# Editing a minibinder against a Persicobacter hemerythrin domain

The starting design is a 72-residue minibinder that lays its first and third helices against a hemerythrin domain-containing protein from Persicobacter. All structures and binding outcomes here are computed, not measured.

Target: MPQKPSNPPLKRHPNLVPLSHDHHDSLVFALRIKKYITKVDHKIMQQYILHHWESVMKNHFKEEEGCFLSVVDPQHELIVHFTEDHKAIREYIRQLGTDSPDFEKIARAFSEKLNQHIRFEERQLFPFLQEHLSDQQLEAIGHALSHKTNGCDNFPNPFWKK

Starting design: QKKKKKKDIEDAYKKLEMVKEILEELDEEAKSEYEELLEEVEEEFTAAMNSGNFDEAEQMLIYFMLQIMDLQ

Predicted structure:
Amino acid sequence: MPQKPSNPPLKRHPNLVPLSHDHHDSLVFALRIKKYITKVDHKIMQQYILHHWESVMKNHFKEEEGCFLSVVDPQHELIVHFTEDHKAIREYIRQLGTDSPDFEKIARAFSEKLNQHIRFEERQLFPFLQEHLSDQQLEAIGHALSHKTNGCDNFPNPFWKK
Amino acid sequence: QKKKKKKDIEDAYKKLEMVKEILEELDEEAKSEYEELLEEVEEEFTAAMNSGNFDEAEQMLIYFMLQIMDLQ
């Protein structure tokens, strides 16, 4: 029996909203990896993963790192967790860019790690930032975030449709 | 200003469509248990959109996705 949701909706500071927009798309992306890894050609799945990395996640990670490390002690436990997650995810991307006989296993682990990371940011890191950063620091983050995408996945082979 | 607002509205409803697609892809047991939550989320989403609170509307969709992913 599924448990009732235990987490209330979180109010998101307007200057963090662009990051949450990316998280929506990446949660959908992570779910699709898990759902379709056994149903589509691994080469197509590889193309999908690398496309989403290049068009959404790569810039998203760079923006977060640039913003957060400038306003929070890099040794704070939440920032260490954040940094280690980004490192692990980049390593998964490197592995998934190769022709590995373990592609399915790696893709599943990547999807799970990405899901855990986004949940960590939305439920732990972002609330901490909103509570502890000054208005000026949050303003600086808002100015530093310059999203060039519309936050939609535009992969040309939408295998999840039809 | 008007162009940006129109794009924000379009993006928000596009994300609502994606969320509905995801619900339909869940197995039947999970789908039935989240249909009521989606109805509540969509009601709050629509109210926020009607009030011009686009950030709040999209946050409701992220909330729903987080609930789905808690079980995955």

Binder Met18, Ile22, Ile62 and Met65 cover a helical stretch of the target bearing His24, Leu27, Val28 and Leu31. Binder Leu66, Met69 and Asp70 reach target Asn115 to Arg123, while binder Met60 and Tyr63 meet the loop at target Pro9.

Each step edits the parent, the best design so far. Edited positions always belong to the binder.

## Step 1: p.Lys15Ser/p.Tyr63Val

What follows from shortening a side chain on each contacting helix?

Prediction: The modelled interaction gets weaker, and the parent stays. Ser15 remains against target His24 but lacks lysine's hydrogen bond to the target His21 backbone. Val63 meets target Pro5 instead of Pro8 and Pro9, giving up a ring well suited to proline. Either loss could be responsible.

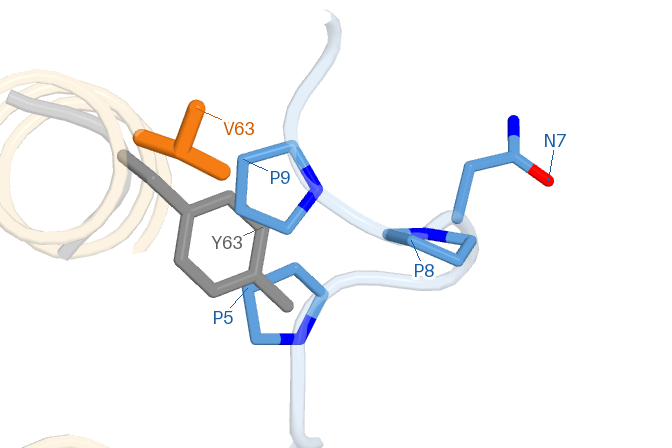
p.Tyr63Val near target Pro5, Pro8 and Pro9, with the old side chain gray, the new one orange and target residues blue. In every panel, a dashed line is a polar contact in that particular model; some don't hold up in repeat predictions, and the text doesn't count them.

## Step 2: p.Gln59Trp/p.Met60Ile/p.Leu66Gln

How does helix 3 take these substitutions?

Prediction: The set is predicted to be harmful and is dropped. Trp59 trades target Arg12 for Leu10, and Ile60 loses target Pro9. Gln66 hydrogen-bonds to target Arg123 and the Asn115 backbone but leaves Glu122. The new bonds may not repay the lost nonpolar contact.

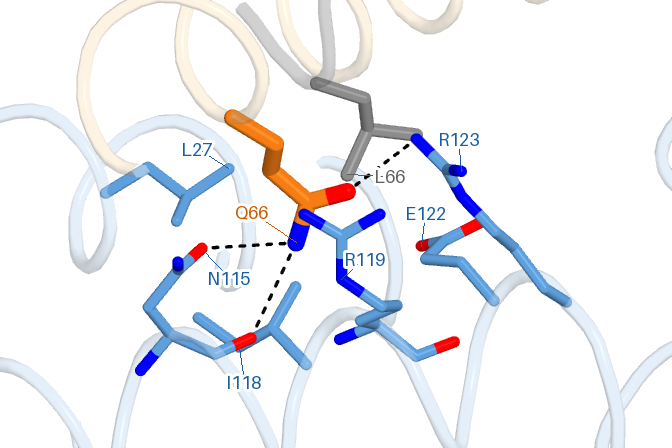
p.Leu66Gln among target Leu27, Asn115, Arg119 and Arg123.

## Step 3: p.Ile62Val

Does one carbon in helix 3 matter?

Prediction: The modelled interaction gets stronger, and this design becomes the parent. Ile62 touches target Ser20 and His24, whereas Val62 keeps only Ser20. The contacts do not explain the gain, though a smaller side chain might let the helix settle more comfortably.

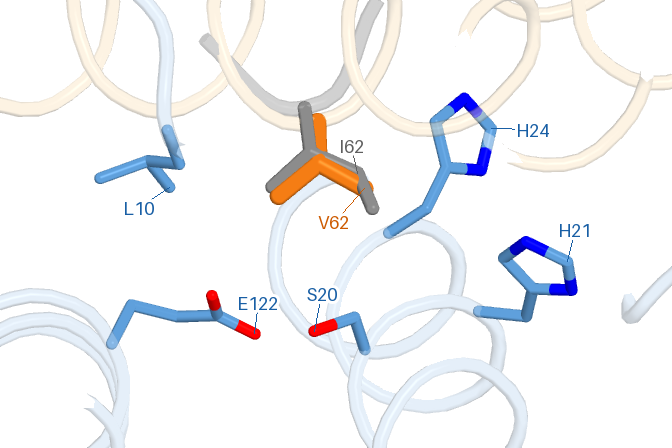
p.Ile62Val beside target Ser20, His21 and His24.

## Step 4: p.Glu58Gln/p.Asp70Asn/p.Leu71Tyr

What if two acids become amides and a leucine becomes aromatic?

Prediction: The edits are predicted to be harmless but bring no gain, so the parent stands. Gln58 rests on target His21 without glutamate's hydrogen bond. Asn70 gives up salt bridges to target Arg119 and Arg123, and position 71 stays clear of the target. Those bonds seem dispensable, unless new contacts from binder Val62 and Leu66 compensate.

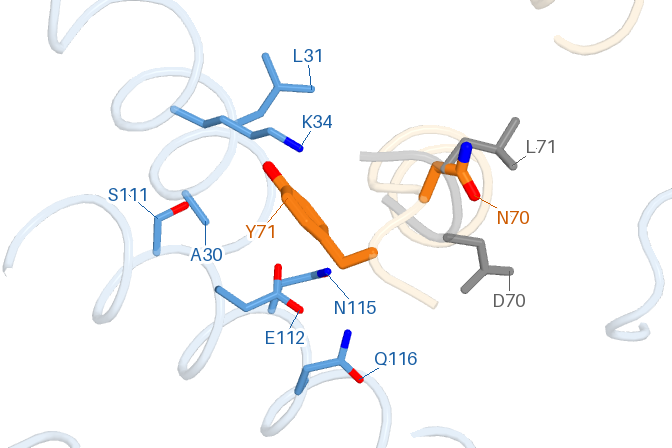
p.Asp70Asn/p.Leu71Tyr with target Leu31, Lys34 and Asn115.

## Step 5: p.Met18His

Can histidine stand in for methionine in helix 1?

Prediction: This edit weakens the modelled interaction and is discarded. In the parent, Met18 spreads across target His24, Val28, Cys152 and Asp153. His18 offers only a hydrogen bond to Asp153, which suggests that flexible, nonpolar coverage is worth more here.

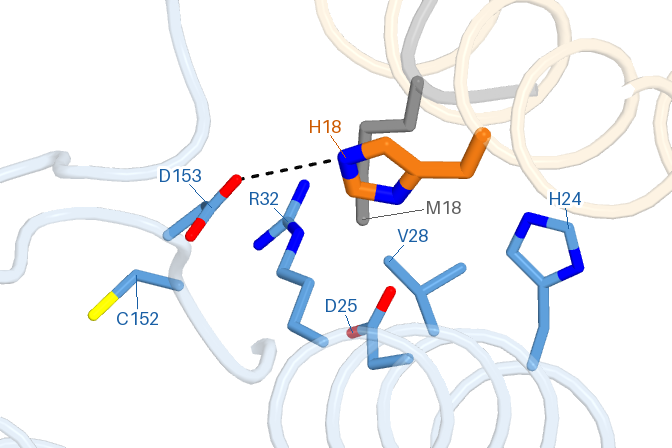
p.Met18His amid target His24, Val28, Cys152 and Asp153.

## Step 6: p.Met65Tyr

How does an aromatic ring fare in the middle of helix 3?

Prediction: The modelled interaction gets much weaker, so Met65 stays. Tyr65 keeps methionine's contacts with target Leu27 and Val28 and adds His24. However, binder Met18 and Val19 lose that histidine, and binder Lys15 loses its bond to the target His21 backbone. The ring probably crowds helix 1 away.

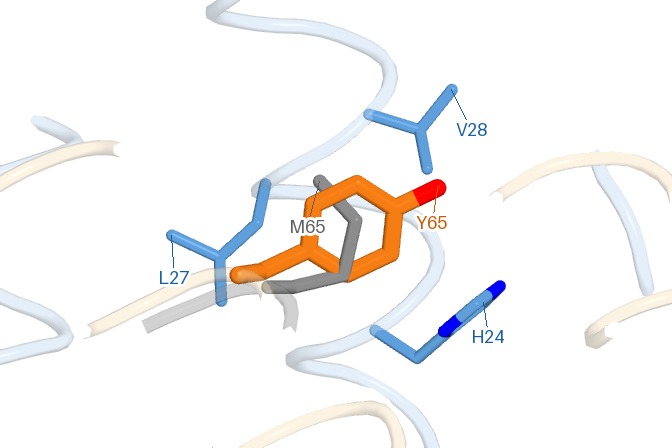
p.Met65Tyr against target His24, Leu27 and Val28.

## Step 7: p.Glu25Phe/p.Leu26Met

What do these hydrophobic residues do at the end of helix 1?

Prediction: The modelled interaction is about the same, and the parent is retained. Glu25 forms a salt bridge with target Arg32 and touches Lys35 and Trp160; Phe25 leans on target Tyr36 instead. Position 26 only grazes the target either way. This edge appears to accept quite different chemistries.

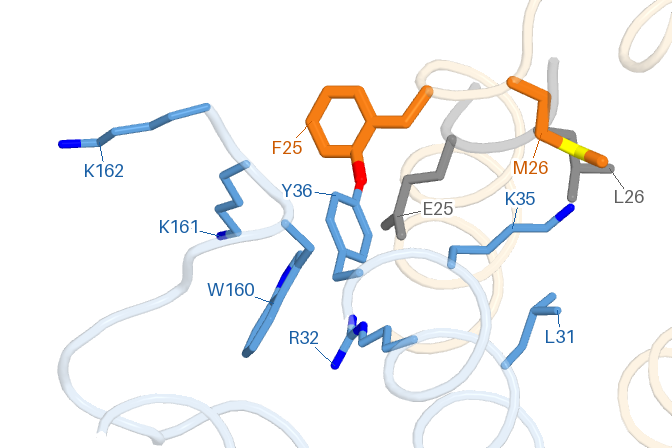
p.Glu25Phe/p.Leu26Met near target Arg32, Lys35, Tyr36 and Trp160.

## Step 8: p.Val19Asn/p.Glu21Lys/p.Gln67Phe

What comes of a charge reversal combined with two polarity changes?

Prediction: The combination is predicted to be very harmful and is set aside. Asn19 moves from target His24 to Val28. Lys21 loses glutamate's salt bridge to target Arg32, which would tend to repel it, and Phe67 loses glutamine's faint contacts. The binder shifts, taking its Met18 off target His24 and Val28. No single edit can be blamed.

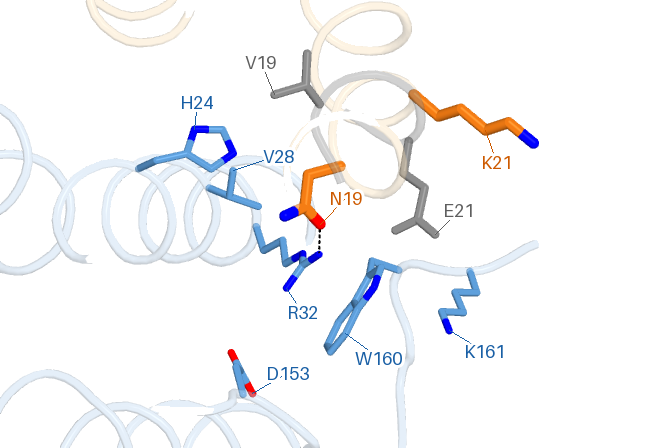
p.Val19Asn/p.Glu21Lys near target His24, Val28 and Arg32.

## Step 9: p.Glu58Pro/p.Gln59Thr/p.Met69Asn

How do smaller residues near both ends of helix 3 perform?

Prediction: Together they strengthen the modelled interaction, giving a new parent. Pro58 stays on target His21 without the hydrogen bond, and sits early in the helix, where proline is often tolerated. Thr59 exchanges target Arg12 and Ser20 for Val17. Asn69 keeps methionine's contacts with target Leu31 and Asn115 while hydrogen-bonding to Asn115 and the Leu27 backbone. That short amide plausibly suits the site, but the credit is shared.

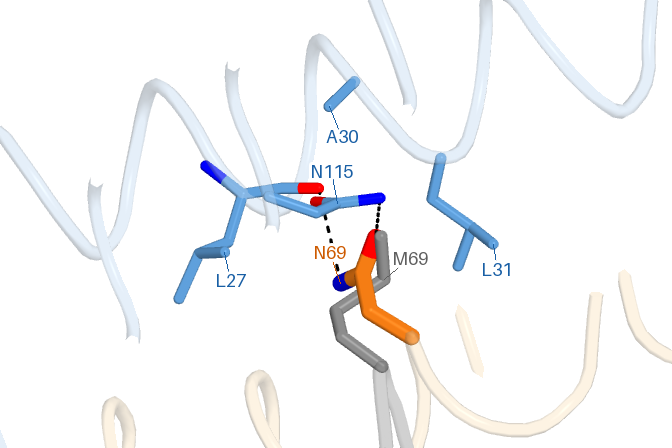
p.Met69Asn among target Leu27, Leu31 and Asn115.

## Step 10: p.Asp11Glu/p.Asp55Ile/p.Leu66Gln

What happens with edits in helix 1, a loop and helix 3?

Prediction: The modelled interaction becomes far weaker, and the parent remains. The variant cannot be placed reliably, so its contacts are unknown. In the parent, Asp11 brushes target Asn150, Asp55 has a backbone hydrogen bond with target His21, and Leu66 lies against target Leu27, Arg119 and Glu122. Gln66 recurs from step 2, making it a suspect without isolating it.

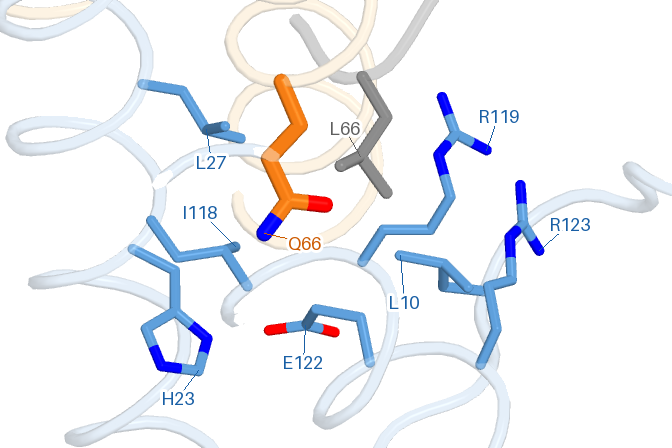
p.Leu66Gln, with the variant overlaid on the parent's pose, near target Leu27, Arg119 and Glu122.

## Step 11: p.Lys15Phe/p.Glu25Ala/p.Leu66Phe

What is the effect of two phenylalanines and an alanine?

Prediction: These edits are predicted to be harmful and are not kept. Phe15 holds target His21 and His24 but cannot replace lysine's salt bridge to target Asp25. Ala25 retains only a backbone hydrogen bond with target Lys35. Phe66 adds target Ile118 to leucine's contacts. Lost charge pairing or excess bulk could explain the decline.

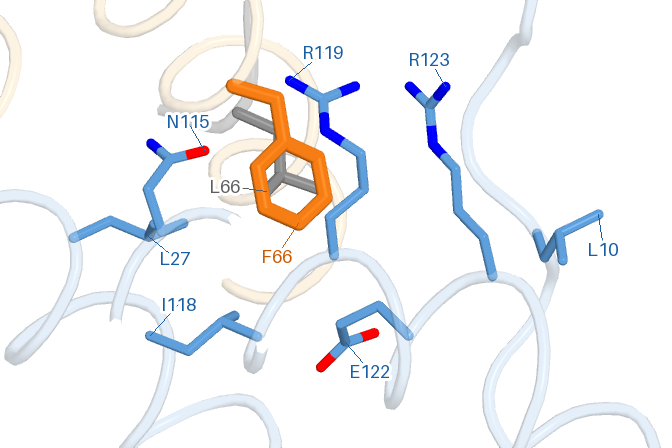
p.Leu66Phe among target Leu27, Ile118, Arg119 and Glu122.

## Step 12: p.Ile22Leu/p.Glu40Ile/p.Tyr63Phe

How do two conservative swaps and a helix 2 edit combine?

Prediction: A weaker modelled interaction leaves the parent in place. Leu22 keeps target Val28 and Leu31 but loses Arg32, and position 40 has no lasting target contact. Without tyrosine's hydroxyl, Phe63 loses a hydrogen bond to the target Asn7 backbone and moves from Asn7 and Pro8 toward Leu10, keeping Pro9. The hydroxyl may help hold this loop.

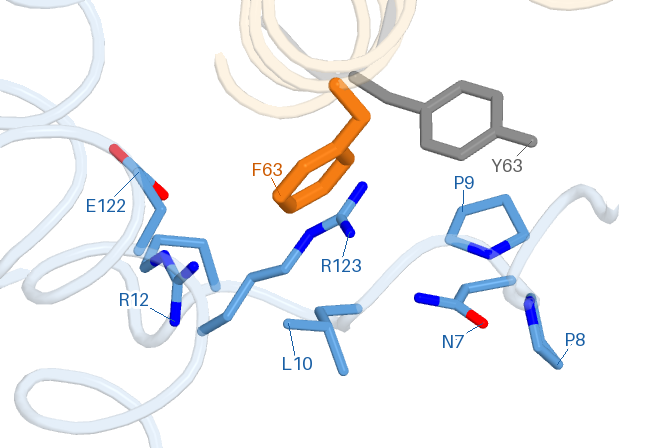
p.Tyr63Phe beside target Asn7, Pro8, Pro9 and Leu10.

## Step 13: p.Val19Ile/p.Asp55Glu/p.Leu61Ile

What results when each replacement keeps its chemical class?

Prediction: The modelled interaction gets much weaker, and the edits are dropped. Ile19 and Ile61 still touch target His24, but Glu55 leaves target His21 for Lys11 and Arg12. The binder repositions, breaking the salt bridge from its Glu21 to target Arg32. Shape apparently matters even when charge and polarity are preserved.

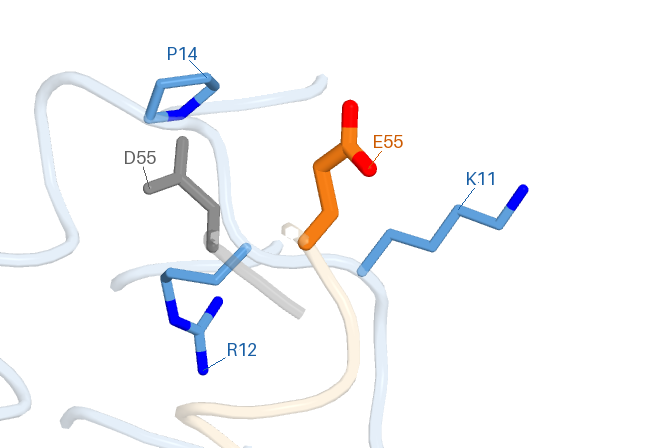
p.Asp55Glu, with the parent overlaid on the new pose, near target Lys11, Arg12 and Pro14.

## Step 14: p.Glu44Asn/p.Leu61His/p.Gln67Arg

How do these polar replacements in helices 2 and 3 behave?

Prediction: They are predicted to be harmless, with no advantage, so the parent continues. Asn44 just reaches target Pro9, His61 adds target His21 to leucine's His24 contact, and Arg67 sits more firmly on target Asn7. The binder shifts and its Met18 loses target His24, so gains and losses may cancel.

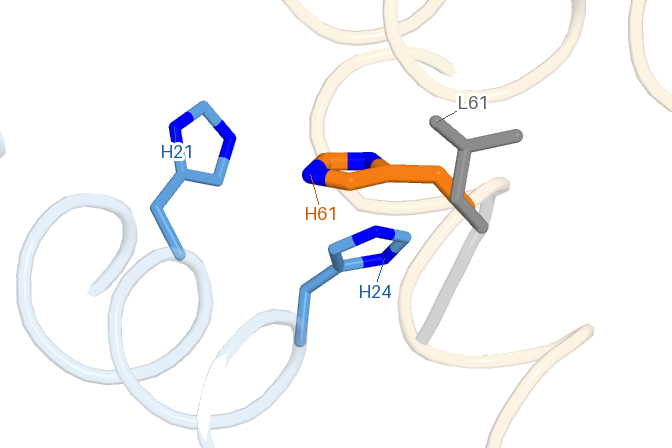
p.Leu61His beside target His21 and His24.

## Step 15: p.Ile22Ala/p.Glu25Ala

What does trimming two helix 1 residues to alanine do?

Prediction: The pair is predicted to be helpful and forms the new parent. Ala22 gives up target Val28 and Arg32 and only skims Leu31. Ala25 sheds glutamate's polar bonds and rests on target Tyr36. Meanwhile, binder Met65 gains target Leu31, and binder Glu56 forms a salt bridge with target Lys11. Less bulk may let helix 3 seat better, although Ala25 also appears in the weaker design of step 11 and cannot take the credit alone.

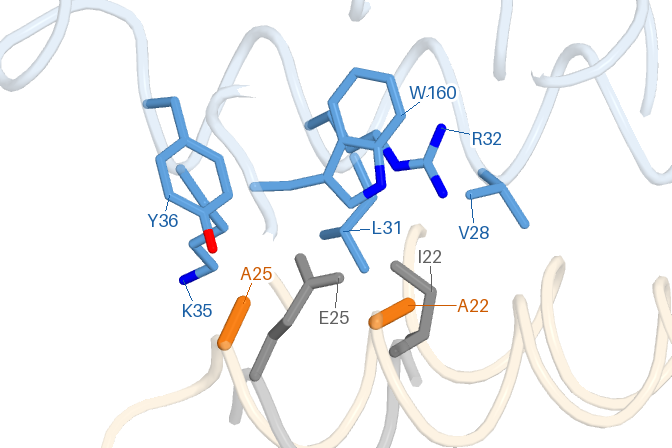
p.Ile22Ala/p.Glu25Ala near target Val28, Leu31, Arg32 and Tyr36.

## Step 16: p.Ala25Ser/p.Met65Tyr

How does tyrosine fare in this parent, alongside a serine?

Prediction: The modelled interaction is far weaker, and neither edit is kept. Ser25 moves from target Tyr36 to Lys35. Tyr65 holds target Leu27 and Leu31 but loses Val28, while binder Met18 loses target Asp153. Given step 6, tyrosine is the likelier cause.

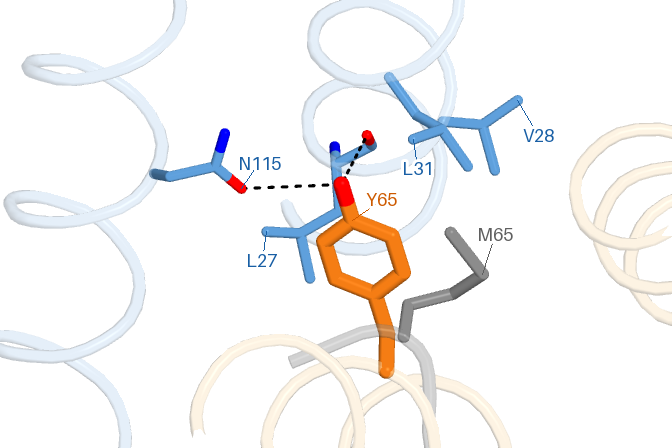
p.Met65Tyr against target Leu27, Val28 and Leu31.

## Step 17: p.Asp11Arg/p.Met18His/p.Met65Tyr

What happens when two earlier edits join a charge reversal?

Prediction: The set is predicted to be very harmful, so the parent stays. Position 11 only brushes target Thr149, before and after. His18 hydrogen-bonds to target His24 and Asp153 and keeps Val28 but loses Asp25. Tyr65 loses target Leu31. Both methionine replacements are unfavorable alone and probably contribute here.

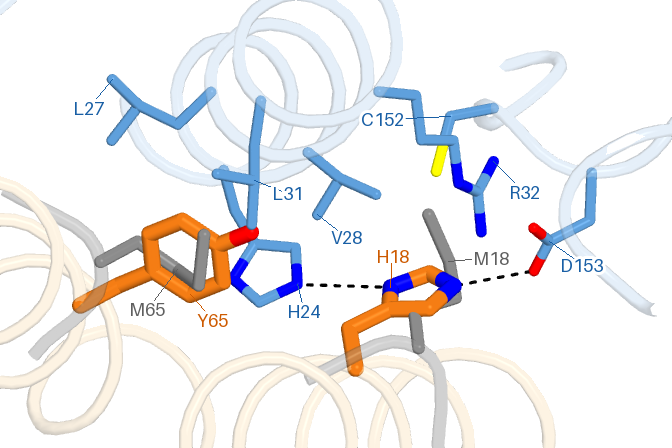
p.Met18His/p.Met65Tyr with target His24, Leu27, Val28, Leu31 and Asp153.

## The final design

The best design comes from step 15 and carries p.Ile22Ala/p.Glu25Ala/p.Glu58Pro/p.Gln59Thr/p.Ile62Val/p.Met69Asn. Its modelled interaction is much stronger than the starting design's, and its interface is predicted with confidence.

Final design: QKKKKKKDIEDAYKKLEMVKEALEALDEEAKSEYEELLEEVEEEFTAAMNSGNFDEAPTMLVYFMLQINDLQ

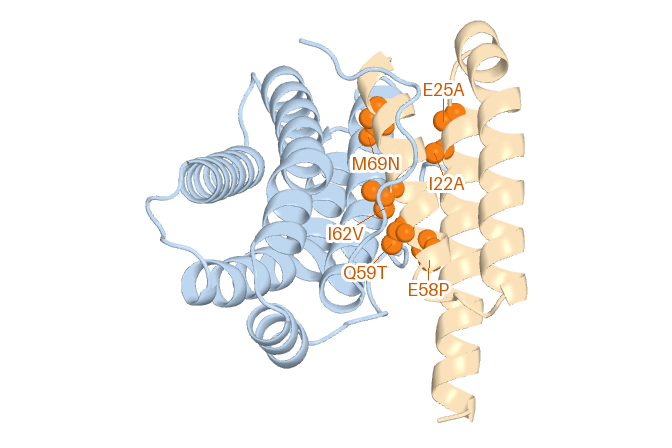
The final complex, with the target pale blue, the binder pale orange and side chains that differ from the start as orange spheres.

## What this target wants from a binder

The predictions favor flexible, nonpolar side chains over target His24, Leu27, Val28 and Leu31, supplied by binder Met18 and Met65. Beside them, valine is preferred to isoleucine at binder position 62. These three preferences each rest on a single-edit comparison.

Combined edits give more tentative support to binder Leu66 between target Leu27 and Arg119, Tyr63 on target Pro9, and Asn69 hydrogen-bonding to target Asn115 and the Leu27 backbone. They also favor small residues at binder positions 22 and 25, and Pro58 with Thr59 near target His21 and Val17. Binder Lys15 and Glu21 complement target Asp25 and Arg32, and every set replacing either one, or binder Asp55, weakens the modelled interaction.

The predictions argue most clearly against tyrosine at binder position 65 and histidine at 18, and less directly against glutamine at 66. On this surface, a compact fit appears to count for more than extra bulk or extra hydrogen bonds.